User: A tyrosine sits on a loop of my target, a ricin B lectin domain-containing protein from the fungus Pisolithus, and I have a nanobody modelled against it.

The target sequence is MAITPGKYRIATALNRERSIGVDPRTNDAHKRVIVVPEDFPIQASLWRVDSTEADGVYLLSVLGADAVDTDAKVFANYGVDSQKWRIGTNSHPDGYFIRRVDNNLTWFLPETTDFTQVELKEHQIGIGKNFLFHFEPLVGDE

The starting nanobody is QVQLQESGGGLVQAGGSLRLSCAASGNPDDLFVMGWYRQAPGKEREFVAAIIKDYGTIYADSVKGRFTISRDNAKNTVYLQMNSLKPEDTAVYYCASRLRRYWGQGTQVTVSS

Reply: That is Tyr78, numbering each chain sequentially. The binder's framework Phe47 rests on it and Tyr37 hydrogen-bonds to its backbone, while CDR1 and CDR2 cover the target's Leu63. All structures and binding outcomes here are computed, not measured. Substitutions are in the binder, and the residues they touch are the target's.

User: Tyr55 in CDR2 touches Pro24 and Pro41, and Leu99 in CDR3 touches Gly64 and Tyr78. What is your estimate for Tyr55 to Asn with Leu99 to Ile?

Reply: Binding is preserved, by this estimate, so the start remains the running best. The pose shifts: Asn55 has no steady partner, while Ile99's backbone hydrogen-bonds to Arg48. Gains and losses may cancel.

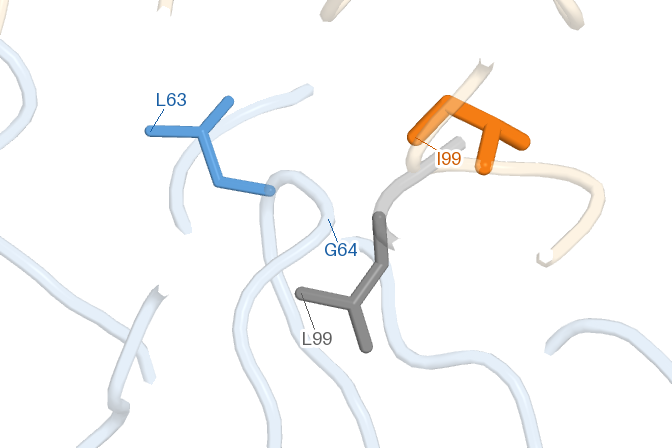
Leu99 to Ile near Leu63 and Gly64, with old side chains gray, new ones orange and target residues blue. The close-ups each come from a single predicted structure, whose polar contacts are dashed; the description keeps to bonds found in a majority of the models.

User: Asp29 in CDR1 has no steady contact, and Arg100 pairs with Asp66. Do Asp29 to Thr and Arg100 to Asp affect binding?

Reply: They seem to: predicted binding improves, giving a new running best. Thr29 only grazes the target, but Asp100 forms salt bridges with Lys7 and Arg48, so an acid plausibly suits that basic patch.

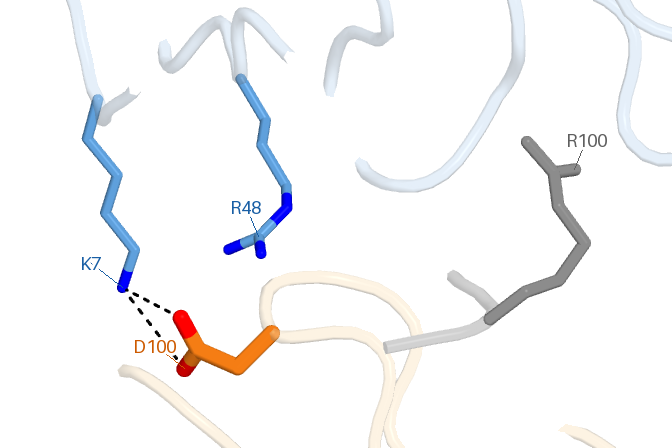
Arg100 to Asp beside Lys7 and Arg48.

User: Tyr55 now lies on Pro24, Arg25 and Pro41, and Arg98 hydrogen-bonds to Gly64's backbone. Are Tyr55 to Phe and Arg98 to Lys harmful or helpful?

Reply: Helpful, the predictions say, and both carry forward. Phe55 keeps the same partners, Lys98 rests on Gly64, and the binder's Val33 gains Tyr78. Prolines offer a nonpolar surface that probably needs no hydroxyl, though neither substitution is isolated.

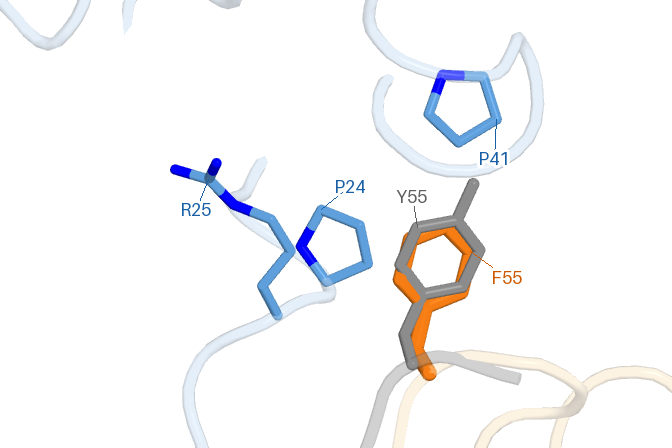
Tyr55 to Phe against Pro24, Arg25 and Pro41.

User: Val33 touches Leu63 and Tyr78, Ile52 grazes both, and Arg101 contacts Arg48, Asp50 and Ser61. If I introduce Val33 to Phe, Ile52 to Val and Arg101 to Leu, does binding go down?

Reply: Yes, predicted binding drops sharply, and no reliable pose emerges. Phenylalanine may crowd position 33, and leucine cannot pair with Asp50, but the cause is uncertain.

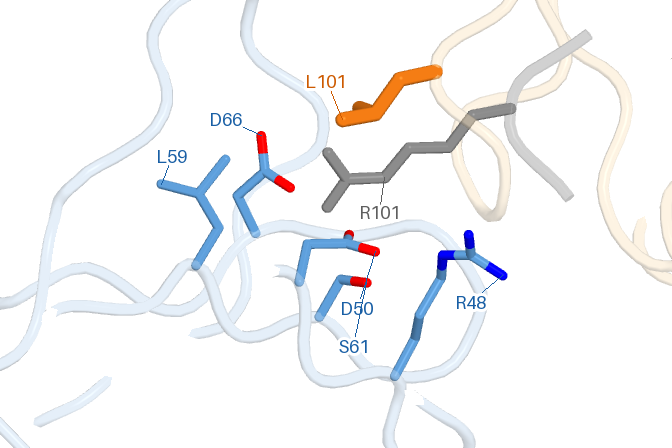
Arg101 to Leu near Arg48, Asp50 and Ser61.

User: Ile58 lies on Asn27, Ala29 and Tyr78, Lys98 on Gly64, and Arg101 by Asp50. Explain what Ile58 to Leu, Lys98 to Arg and Arg101 to Lys do.

Reply: They greatly impair predicted binding, leaving no trustworthy pose to explain why. Arg98 was tolerated earlier, so suspicion leans toward the other two, conservative though they look.

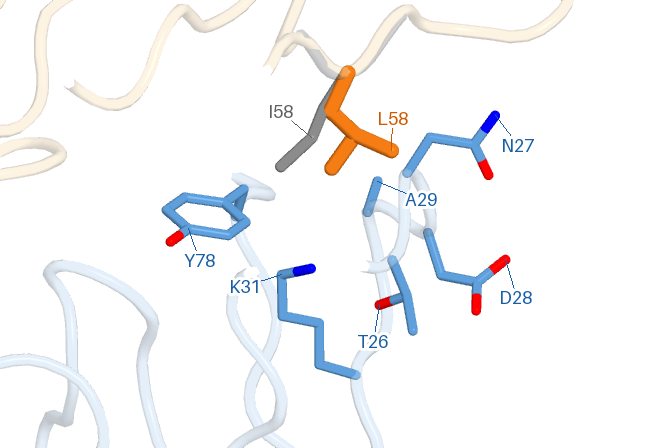
Ile58 to Leu, overlaid on the earlier pose near Asn27, Ala29 and Tyr78.

User: Phe32 touches Gln43 and Leu63, Ile58 those same three partners, and Asp100 now just Lys7. Do Phe32 to Leu, Ile58 to Pro and Asp100 to Thr favour binding or disfavour it?

Reply: They favour it in the model, and this becomes the running best. Leu32 and Thr100 make only glancing contact, while Pro58 adds Asp28. The binder's Gly56 and Thr57 gain backbone hydrogen bonds to Pro24 and Asn27, so proline may hold CDR2 in a matching shape.

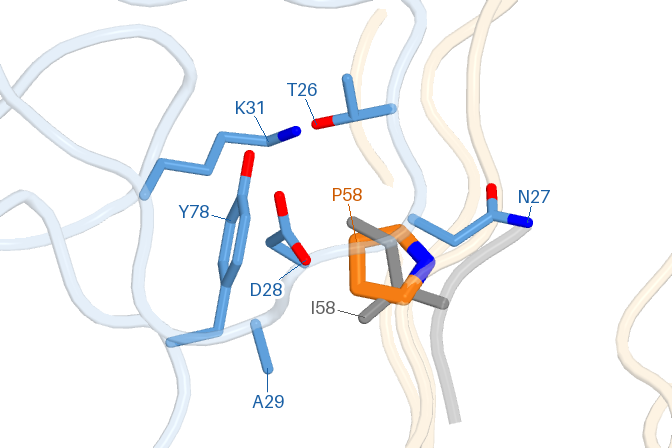
Ile58 to Pro beside Asn27, Asp28, Ala29 and Tyr78.

User: Ala50 brushes Tyr78, and Gly56 bonds to Pro24. Would Ala50 to Leu with Gly56 to Tyr strengthen, weaken or preserve binding?

Reply: Weaken it greatly, by this estimate, with no dependable pose. Glycine permits close backbone approach, which tyrosine may obstruct, though leucine could contribute.

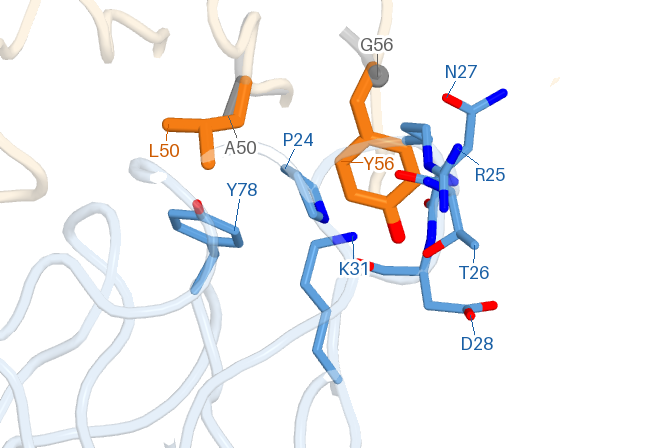
Gly56 to Tyr and Ala50 to Leu, overlaid on the earlier pose near Pro24 and Tyr78.

User: Phe55 covers Pro24, Arg25 and Pro41, and Tyr59 skims Asn27 and Ala29. Tell me whether Phe55 to Ile with Tyr59 to Phe affects binding.

Reply: It doesn't appear to in the model, so the running best stands. Ile55 keeps those partners and adds Gln43. Phe59's backbone bonds to Asn27, perhaps offsetting lost hydrogen bonds from the binder's Gly56 and Thr57.

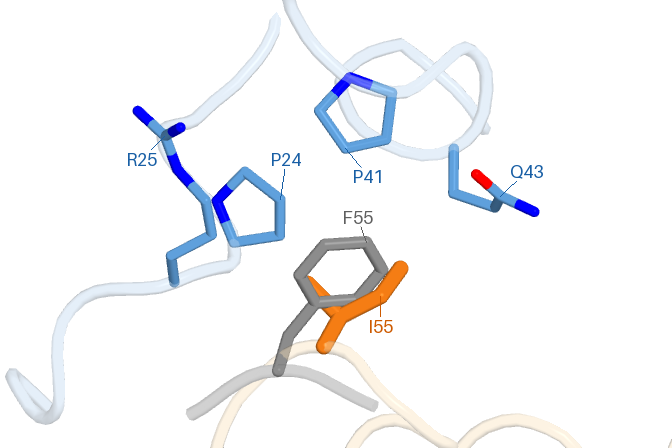
Phe55 to Ile against Pro24, Arg25, Pro41 and Gln43.

User: With Ala50 at the edge of Tyr78 and Tyr59 skimming Asn27, is Ala50 to Ile plus Tyr59 to Phe harmful or helpful?

Reply: Neither, going by the predictions. Ile50 settles against Tyr78, so there seems to be room beyond alanine, while Phe59 stays peripheral.

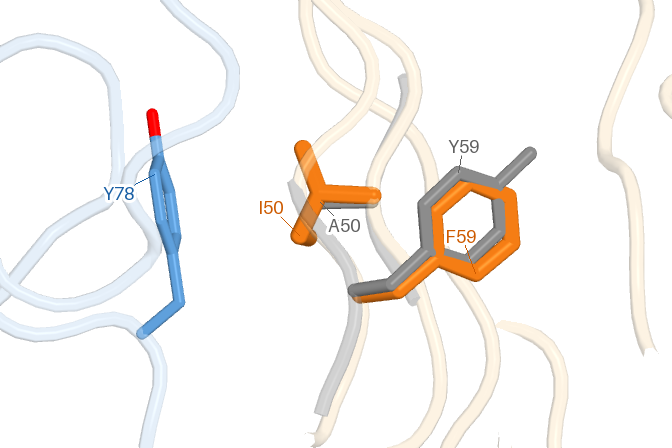
Tyr59 to Phe and Ala50 to Ile, with Tyr78.

User: Phe55 and Gly56 both meet Pro24. If I introduce Phe55 to Gln and Gly56 to Asn, does binding fall?

Reply: Yes, it is predicted to drop. Gln55 has no steady contact, and Asn56 trades the Pro24 bond for one to Arg25's backbone. Since the earlier Asn55 variant lost its packing without penalty, replacing glycine may matter more.

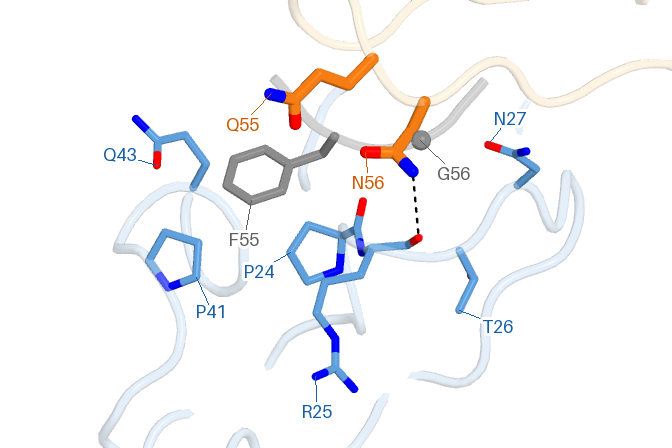
Gly56 to Asn and Phe55 to Gln near Pro24, Arg25 and Pro41.

User: Ile52 touches Pro24, Thr57 bonds to Asn27, and Arg101 lies on Arg48 while bridging Asp50 and Asp66. What do Ile52 to Leu, Thr57 to Val and Arg101 to Asp do?

Reply: They leave predicted binding about unchanged. Leu52 moves onto Leu63 and Tyr78, and Val57 keeps the backbone bond. Asp101 merely grazes Arg48, so the salt bridges look dispensable here, perhaps offset by removing like-charge repulsion.

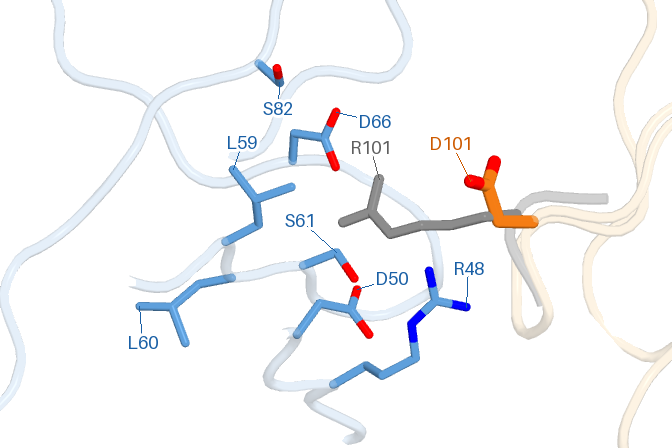
Arg101 to Asp near Arg48, Asp50 and Asp66.

User: Ala50 brushes Tyr78, Leu99 touches Leu63 and bonds to Arg48, and Arg101 bridges both aspartates. Do Ala50 to Leu, Leu99 to Trp and Arg101 to Gln favour binding?

Reply: They disfavour it in the model. Leu50 meets Tyr78 and Trp99 spreads over Lys7, Leu46, Trp47, Arg48 and Leu63, but Gln101 makes only light contact. The extra bulk may fit poorly.

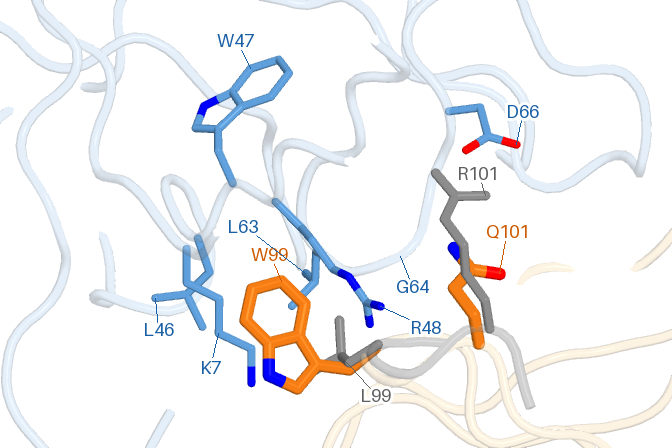
Leu99 to Trp and Arg101 to Gln near Leu46, Arg48 and Leu63.

User: Val33 and Leu99 share Leu63, and Arg101 has its salt bridges. What is your estimate for Val33 to Met, Leu99 to Trp and Arg101 to Asn?

Reply: Weaker binding, by this estimate. Met33 keeps valine's partners, Trp99 reaches Lys7 and Leu46, and Asn101 hardly engages. The binder's Tyr37 loses its bond to Tyr78, suggesting that larger side chains unsettle the framework.

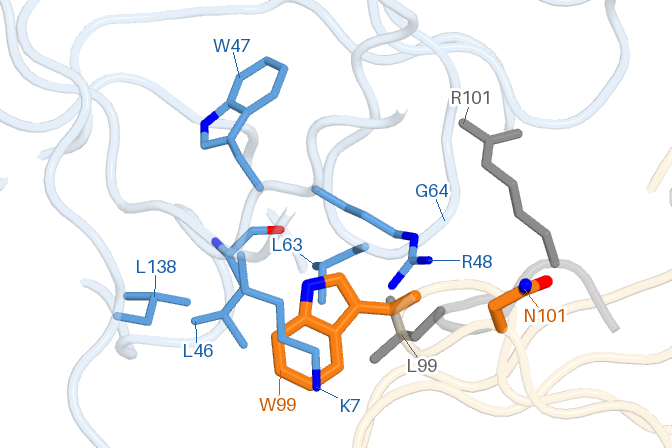
Leu99 to Trp and Arg101 to Asn near Lys7, Leu46 and Arg48.

User: Phe55 covers the prolines, and Arg101 lies along Arg48. Do Phe55 to Tyr and Arg101 to His affect binding?

Reply: Not appreciably, in the prediction. Tyr55 keeps the same partners, and His101 rests on Arg48 and hydrogen-bonds to Asp50. The hydroxyl seems tolerated, so its removal may not explain the earlier gain.

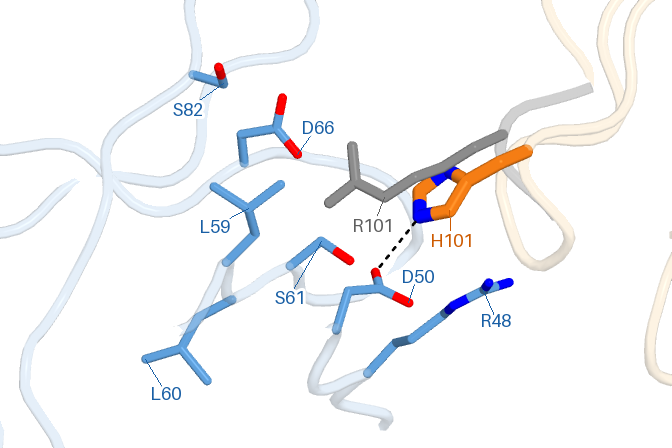
Arg101 to His beside Arg48 and Asp50.

User: Val33 touches Leu63 and Tyr78, Phe55 the prolines, and Leu99 Leu63. Are Val33 to Ser, Phe55 to Met and Leu99 to Val harmful or helpful?

Reply: Very harmful, the model suggests. Met55 keeps its partners, but Ser33 loses Tyr78 while bonding to Leu63's backbone, and Val99 loses Leu63. Thinner nonpolar cover there is a plausible cause.

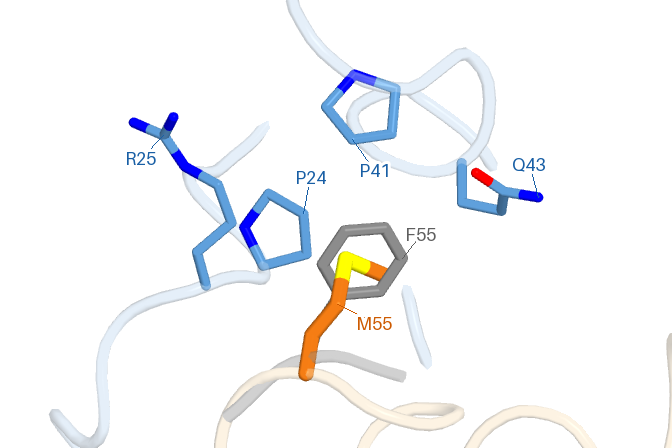
Phe55 to Met against Pro24, Arg25 and Pro41.

User: Ile52 touches Pro24, and Arg101 Arg48 and both aspartates. If I introduce Ile52 to Trp and Arg101 to Tyr, does binding go down?

Reply: Yes, predicted binding drops steeply. Trp52 adds Leu63, Tyr101 makes the same contacts as His101 did, and the binder's Val33 loses Tyr78. Crowding is possible, but the contacts don't explain so large a fall.

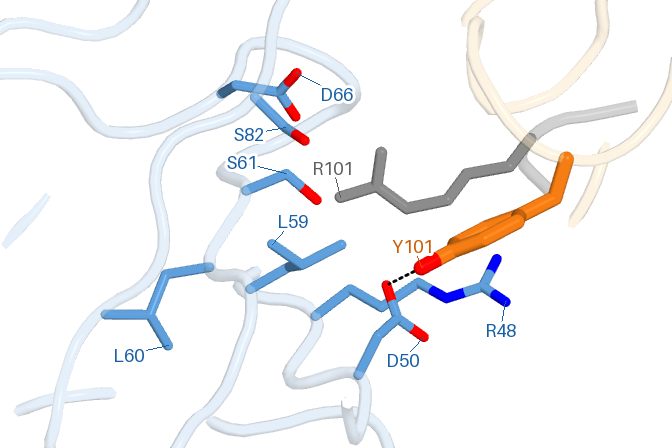
Arg101 to Tyr beside Arg48 and Asp50.

User: Which design is best overall?

Reply: The one carrying Thr29, Leu32, Phe55, Pro58, Lys98 and Thr100, predicted to bind far better than the start.

Its sequence is QVQLQESGGGLVQAGGSLRLSCAASGNPTDLLVMGWYRQAPGKEREFVAAIIKDFGTPYADSVKGRFTISRDNAKNTVYLQMNSLKPEDTAVYYCASKLTRYWGQGTQVTVSS

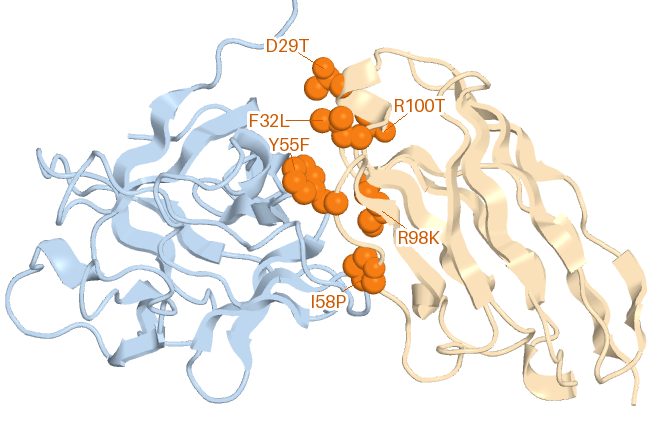
The final complex, with the target pale blue, the binder pale orange and substituted side chains as orange spheres.

User: What does this target want from a binder?

Reply: The predictions favour moderately sized nonpolar side chains, Val33 and Leu99, over the target's Leu63, and the binder's Tyr37, Phe47, Val33 and Pro58 around Tyr78. In CDR2, they favour Gly56 and Thr57 bonding through their backbones to Pro24 and Asn27, with an aromatic residue or isoleucine at 55 covering the target's prolines. The binder's Asp30 pairs with Lys7 and Arg101 with Asp50 and Asp66, though variants with histidine or aspartate at 101 hold level.

They argue against replacing Gly56 or Val33, and against leucine at 50 or tryptophan at 52 or 99. Every substitution came with others, so these preferences remain inferences, and added contacts alone are a poor guide to predicted binding.